# A two-helix minibinder on a LysR family regulator

A protein surface that mixes nonpolar side chains with charges and exposed backbone poses a double problem: a partner must cover the greasy parts without leaving polar groups cut off from water and unpaired. The surface in this case belonged to a LysR family transcriptional regulator from Enterobacterales.

The target sequence, possibly a single domain, was: MISGFKKIDAFVAVVESGSFEGASIRLNVTASAVSLRVRSLEIELGFKLITRKRPCELTAAGASIYRHALQLQEIKTNMQKALAPFLVTPDKGA

The starting binder had 65 residues: SRRRRRVASLIRAQQRFKREAIDSFNRAAASLSGPERRSLGRFVRRELDLHDRAVRRLIREVEAQ

This is the structural model for those sequences.
């Protein structure tokens, strides 16, 4: 599947659901997969986006990225609409 | 032809996707430190390159039909 920015999707899902488990349900992947995607994103960026508290809290950089990641969701939705006529049934549950 | 129009539409959609994604992340970068901005820029470029390669592969498949 051509979705792009999966690690950003994982981050957004955690912020909006308040937990890795809630995000895992929204994304239809394991909580471990969500956690790995978010950690991988933070490692790749070199800075934290969320704290590991309960509930999870945004860092200042995380809040900035989250606000603009919401715009990315709309951008990706429009791209998926353009792709839909060309895609076969992809096994892209991860 | 119908195939050519569908391919052209997909090319335009990919160009729009890249432009809009870059604009969105540039806005996020405005409130980040220099090192944070540069790291985000590298991440975005890598993700867009991967997406572009995947879309180009799909276009080749469509053109071969």
């Amino acid at each position: 599947m051509i979705s792009g920015f999966k690690k950003i999707d994982a981050f957004v899902a955690v912020v909006e659901s308040g937990s890795f488990e809630g995000a895992s349900i929204r994304l239809n992947v394991t909580a471990s997969a969500v956690s790995l995607r978010v950690r991988s994103l933070e490692i790749e960026l070199g800075f934290k986006l969320i704290t590991r508290k309960r509930p999870c809290e945004l860092t200042a950089a995380g809040a900035s990225i989250y606000r603009h990641a919401l715009q990315l969701q709309e951008i990706k939705t429009n791209m998926q609409k353009a792709l839909a006529p060309f895609l076969v049934t992809p096994d892209k549950g991860a | 032809s119908r195939r050519r129009r569908r391919v052209a539409s997909l090319i335009r959609a990919q160009q729009r996707f890249k432009r809009e994604a870059i604009d969105s992340f540039n806005r996020a970068a405005a409130s980040l430190s220099g090192p944070e901005r540069r790291s985000l820029g590298r991440f975005v470029r890598r993700e867009l390159d991967l997406h572009d390669r995947a879309v180009r592969r799909l276009i080749r498949e469509v053109e071969a039909q």

All structures and outcomes here were computed rather than measured, with each change in binding inferred from how a model rated the predicted interface. Every mutant was made from the incumbent, the best binder up to that point. Initially, the only persistent contacts were those of binder F17 with target K76 and M79.

## The binder's C-terminal end and first helix

L58→K and V62→P changed two residues near the end of the second helix, neither in regular contact with the target. The pair was predicted to be very harmful. The binder shifted, K58 grazed target L87, and P62 found no partner. Proline may have disrupted the helix, although its effect could not be separated from the lysine's.

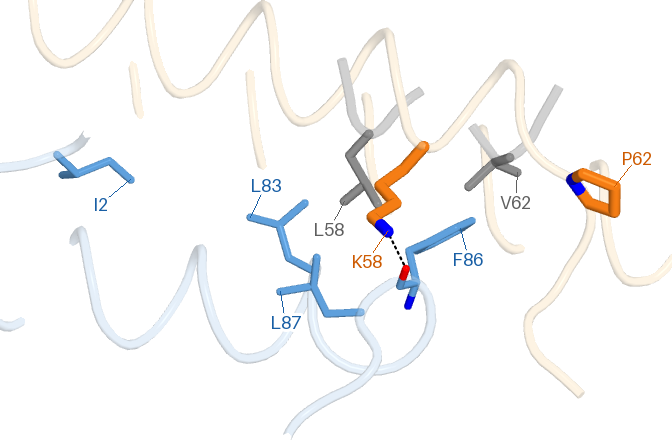
L58→K and V62→P are shown near target I2, F86 and L87, with old side chains gray, new ones orange and target residues blue. Here and below, any dashes link polar atoms that lie close in one sampled model; a bond that most other predictions lack is treated as absent in the text.

A13→I and S31→P replaced two first-helix residues that also lacked lasting contacts. The prediction was essentially unchanged, and the starting design remained the incumbent. In a shifted pose, I13 lay against target A82 and L83, while P31 brushed target S64. These added contacts brought no net benefit.

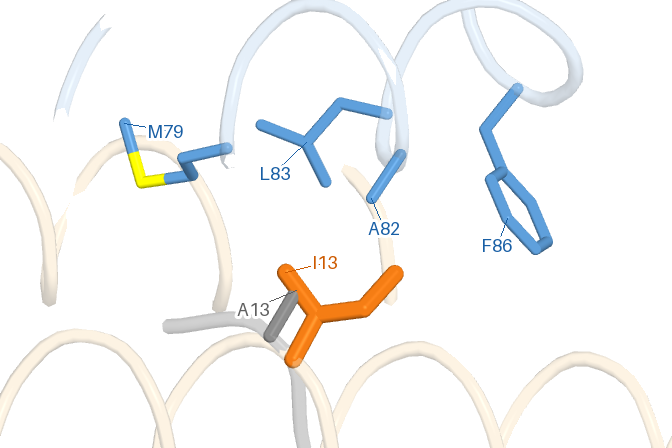
A13→I is shown beside target M79, A82, L83 and F86.

A21→V and G41→A enlarged one small residue in each helix, neither steadily engaged with the target. Together they were predicted to be helpful, and the mutant became the incumbent. V21 met target L72 and I75, and as the pose shifted, binder S24 hydrogen-bonded to target H68 and binder L40 reached target I65. Valine may have covered nonpolar surface, while A41, still without a partner, may have stabilized its helix.

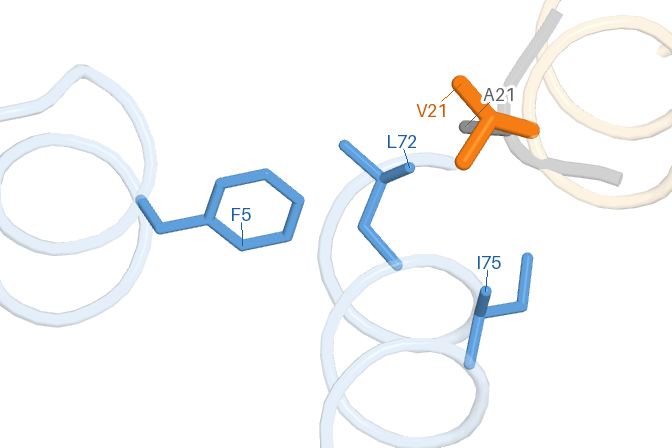
A21→V is shown with target F5, L72 and I75.

S24→T added a methyl group to a serine that hydrogen-bonded to target H68 and Q71. This mutation was predicted to be helpful and was carried forward. T24 rested against target Q71 and L72 without those hydrogen bonds. Binder F25 now touched target L72 and the backbone of binder A28 bonded to target S64, although V21 lost its two recent contacts. A closer fit along this stretch apparently outweighed the lost bonds.

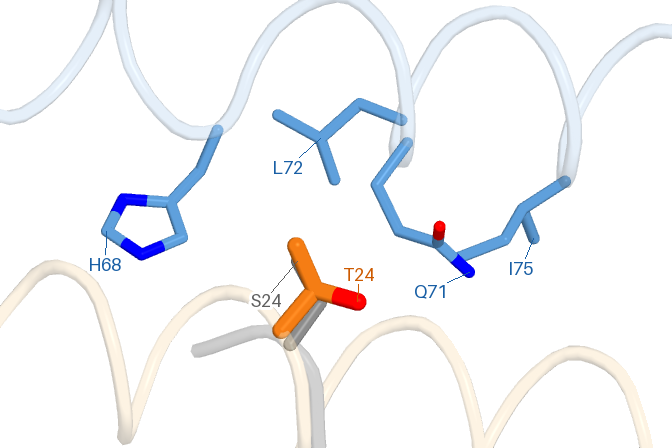
S24→T is shown among target H68, Q71, L72 and I75.

## The aromatic residues and the target's loop

F17→W, F43→L and E47→Q were made together. F17 had touched target F5, I75 and M79; F43 had sat among target G4, I8, L41, E44 and L45; and E47 had bonded to the backbone of target G4, near the like charge of target E44. The combination was predicted to be severely harmful. The binder adopted a different pose, with W17 on target I2 and M79, L43 on target A82 and Q47 on target M79. Resizing both aromatic residues may have spoiled the fit, but no single mutation could be blamed.

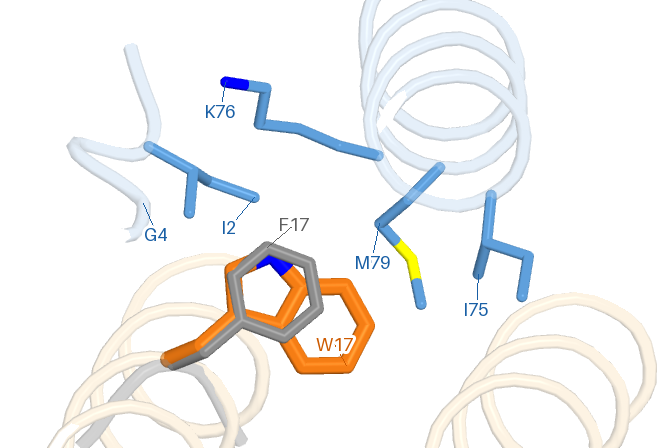
F17→W is shown near target I2, I75 and M79, with the old binder superimposed on the new pose.

S39→R, F43→Y and A54→D all lay in the second helix. S39 had touched target F47, F43 had occupied the patch around target I8 and L41, and A54 had no consistent partner. Predicted to be helpful, all three passed into the incumbent. R39 hydrogen-bonded to the backbone of target I43, E44 and L45, Y43 nestled against target F5, I8, L41 and E44, and D54 reached target I2. Arginine plausibly suited the carbonyls exposed where a target helix gave way to a loop, though its contribution was not isolated.

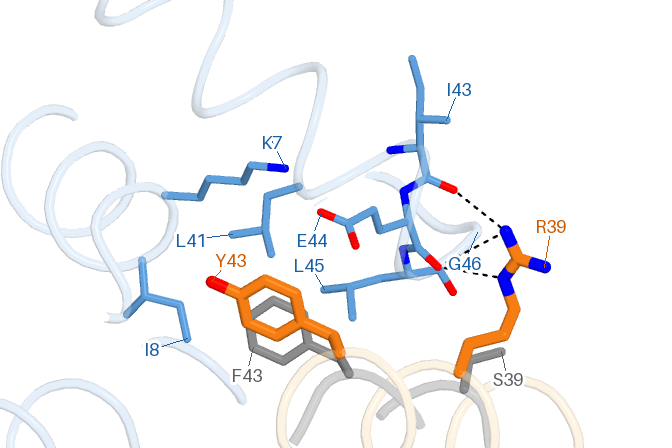
F43→Y and S39→R are shown with target I8, L41, I43, E44 and L45.

## Along the target's C-terminal helix

F17→Y and E20→Q altered a ring lying on target I75, K76 and M79 and a glutamate touching target I75. They were predicted to be harmless but offered no gain, so the incumbent stood. Both new residues kept the old contacts, suggesting that binder position 20 did not need its charge.

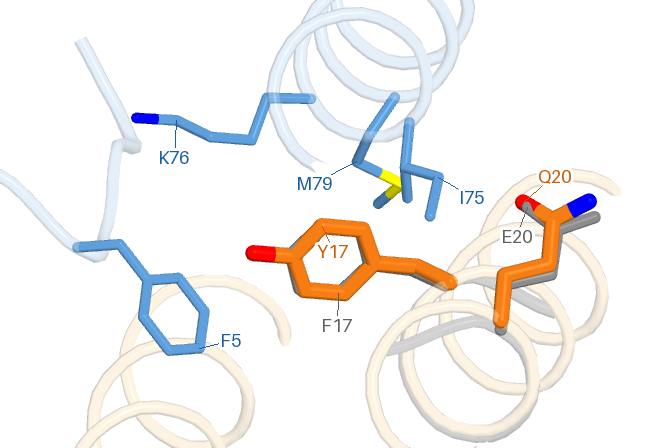
F17→Y and E20→Q are shown against target I75, K76 and M79.

S9→E placed an acid where serine had made no regular contact. The predicted effect was harmful. E9 leaned on target F86, and binder V55 parted from target I2. Holding a carboxylate against a nonpolar ring may have cost more in lost hydration than the contact returned.

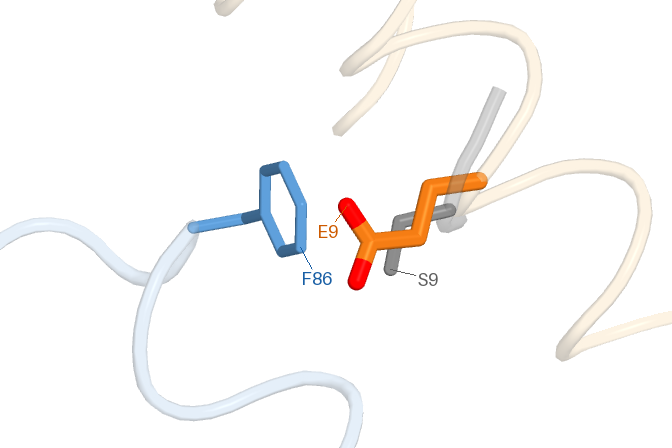
S9→E is shown next to target F86.

F17→Y was then tested alone, on the ring that covered target I75, K76 and M79. It was neutral in the prediction and was not retained. Tyrosine kept all three partners, so the site appeared to accommodate a hydroxyl without rewarding it.

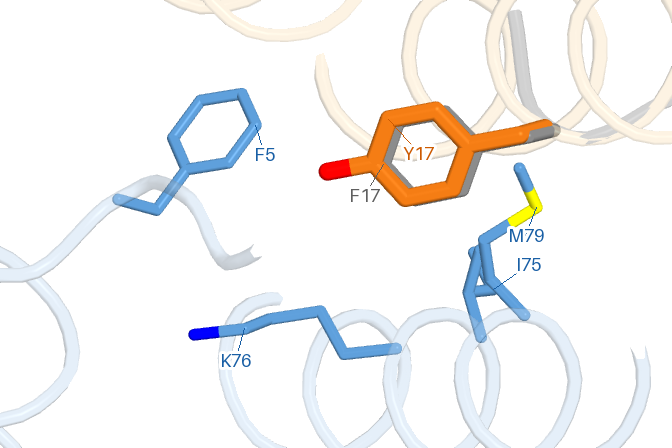
F17→Y is shown with target F5, I75, K76 and M79.

## Around the two ends of the target

L48→Y exchanged a leucine that rested on target F5 for an aromatic residue. This was predicted to be harmful. Y48 only skimmed that ring, and binder F25 and V55 lost target I8 and I2, respectively, although binder D54 gained hydrogen bonds to target S3. The rigid tyrosine probably fitted the space less well than leucine.

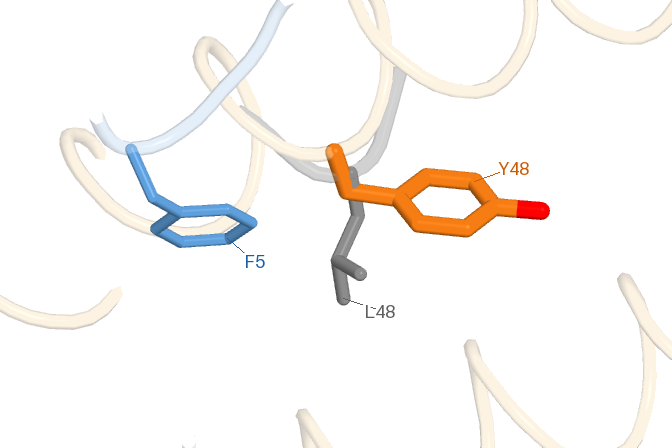
L48→Y is shown beside target F5.

E61→R reversed the charge of a residue with no persistent target contact. The reversal was predicted to be harmless, leaving the incumbent in place. R61 was likewise unengaged, consistent with a position outside the interface.

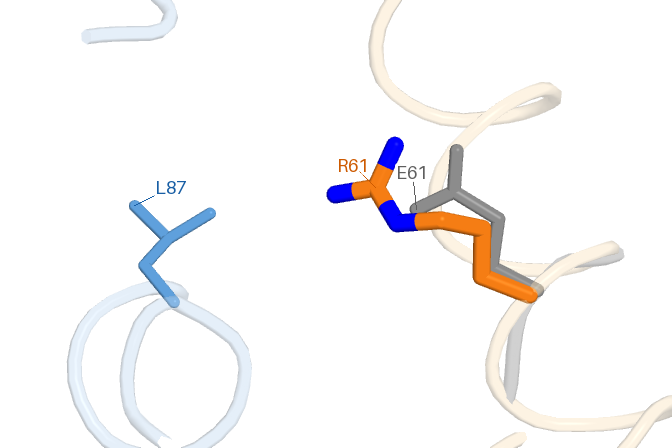
E61→R is shown with target L87.

A13→I was paired with F17→Y; the alanine had touched target M79, and the phenylalanine target I75, K76 and M79. Predicted binding stayed about the same, and neither mutation was kept. I13 reached target A82 and L83, Y17 preserved the ring's contacts, and binder V55 lost target I2. The extra bulk seemed merely to trade one contact for another.

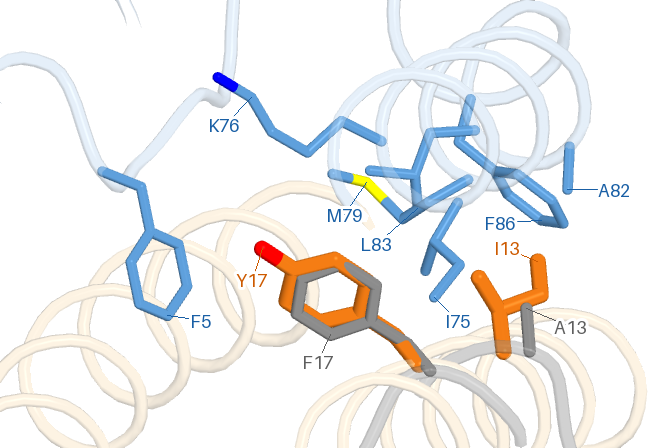
F17→Y and A13→I are shown along target I75, K76, M79, A82 and L83.

## Across the central binding face

E20→Y, A28→G and L40→R changed residues that had touched, in turn, target I75, target H68, and target L45 and I65. The set was predicted to be highly harmful. No reliable pose emerged, so new contacts could not be assigned. A charge in leucine's nonpolar site, a helix loosened by glycine and crowding by tyrosine were all possible causes.

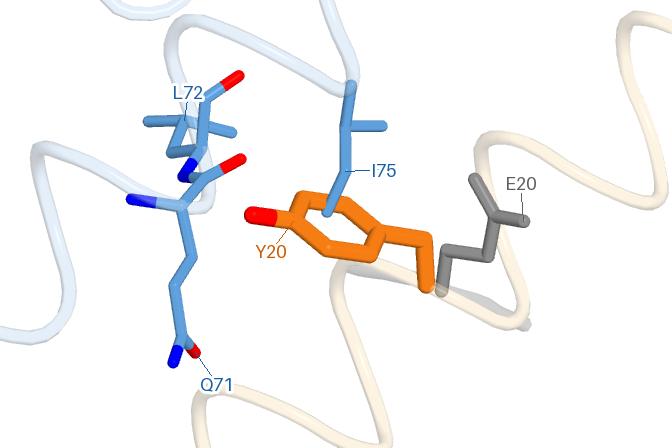
E20→Y is shown near target Q71, L72 and I75, with the mutant superimposed on the earlier design's pose.

A13→I and F17→Y, at the positions flanking target M79, were next combined with L50→K, whose leucine had no stable contact. The trio was predicted to be harmless, without displacing the incumbent. I13 again met target A82 and L83, Y17 kept the ring's partners, and K50 stayed free, while binder L48 and V55 lost their contacts. Position 50 probably tolerated a charge because it faced solvent.

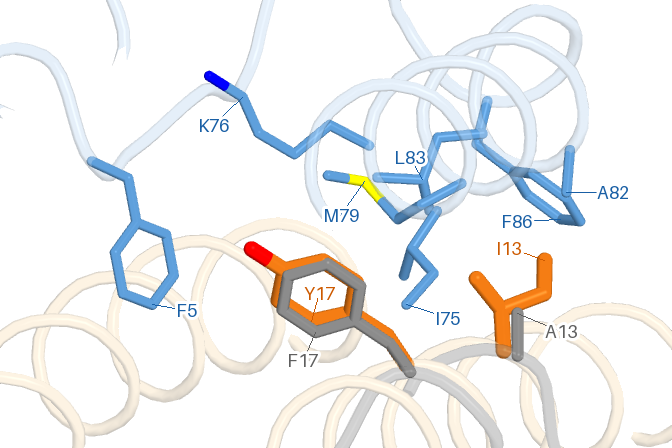
F17→Y and A13→I are shown with target F5, I75, M79, A82 and L83.

Y43→K substituted a flexible cation for the ring lodged among target F5, I8, L41 and E44. By itself, it was predicted to be very harmful, and the binder could no longer be placed with confidence. Lysine might have paired with target E44, but presumably could not replace a broad ring against the nonpolar residues.

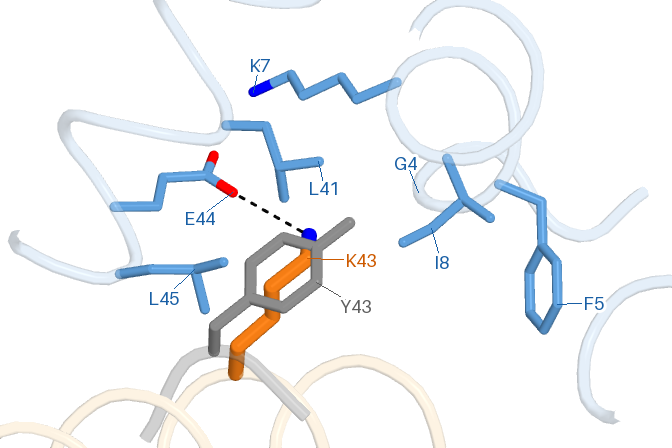
Y43→K is shown amid target F5, I8, L41, E44 and L45.

## The contact face of the first helix

L10→M, A13→L and F17→V ran along successive helical turns. L10 had touched target F86, A13 target M79, and F17 target I75, K76 and M79. A strongly harmful effect was predicted. M10 added target L83 and L13 added target A82 and L83, but V17 fell short of target K76, and binder R39 lost its bond to the backbone of target E44. Removal of the ring was a plausible cause, given that tyrosine had been tolerated, though the other mutations may have shared responsibility.

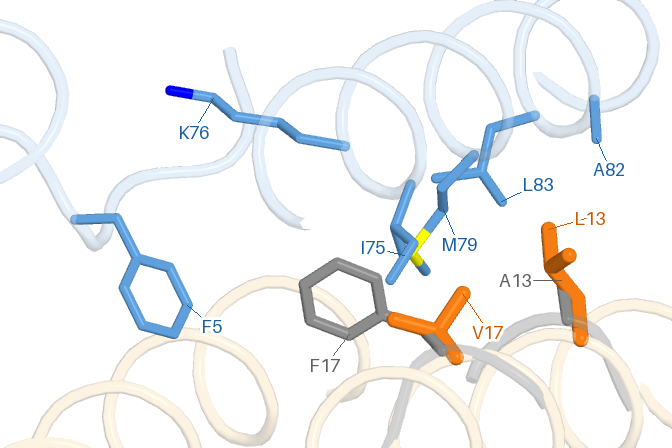
F17→V and A13→L are shown against target I75, K76, M79, A82 and L83.

R27→W replaced an arginine that hydrogen-bonded to target Q71. The exchange was predicted to be severely harmful. W27 made only glancing contact with target H68, and farther away binder V44 and V55 lost target F5 and I2, respectively. Tryptophan seemed to forfeit a polar interaction without finding a surface to cover in return.

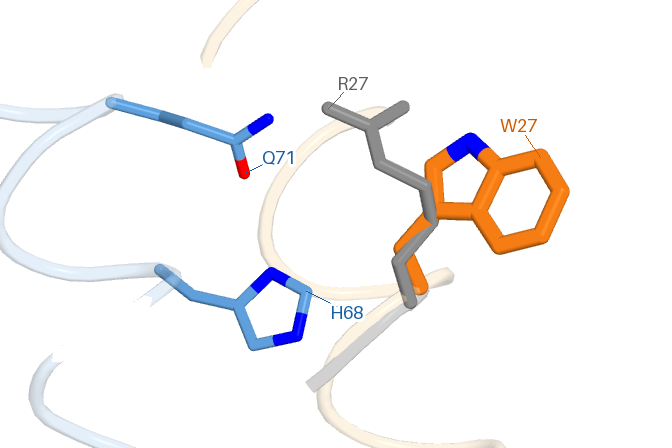
R27→W is shown beside target H68 and Q71.

## The interface as a whole

The best design carried A21→V, S24→T, S39→R, G41→A, F43→Y and A54→D. It was predicted to bind far better than the starting design, and its interface was modelled with confidence.

Its sequence was: SRRRRRVASLIRAQQRFKREVIDTFNRAAASLSGPERRRLARYVRRELDLHDRDVRRLIREVEAQ

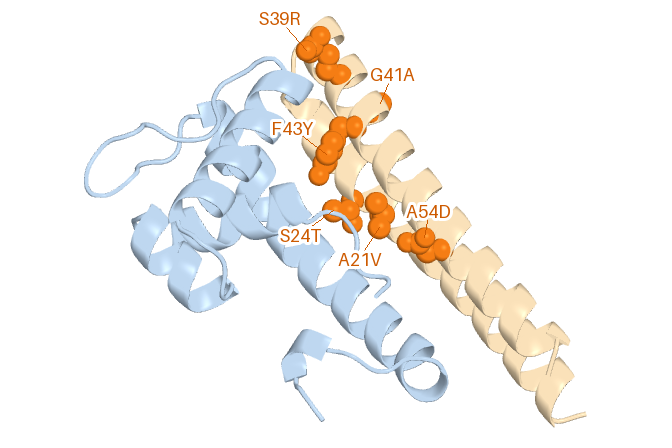
The final complex is shown with the target pale blue, the binder pale orange and the side chains that differed from the start as orange spheres.

The predictions favored a nonpolar binder face built around two aromatic residues. The clearest case was position 43, where tyrosine lay against target F5, I8 and L41. At position 17, phenylalanine and tyrosine served about equally over target I75, K76 and M79. Around them, the favored design set V21 and L48 on target F5, F25 on target I8 and L72, and L40 on target L45 and I65.

At the polar margins, the predictions preferred threonine to serine at binder position 24, and arginine to tryptophan at position 27, within reach of target Q71. Binder R39, bonded to the end of a target helix, belonged to a helpful combination. Extra bulk at position 13 and a positive charge at 50 or 61 brought no evident gain. The single mutations argued against lysine at 43, glutamate at 9 and large rings at 27 or 48; less certainly, the combined ones argued against shrinking residue 17, charging residue 40 or placing proline at 62.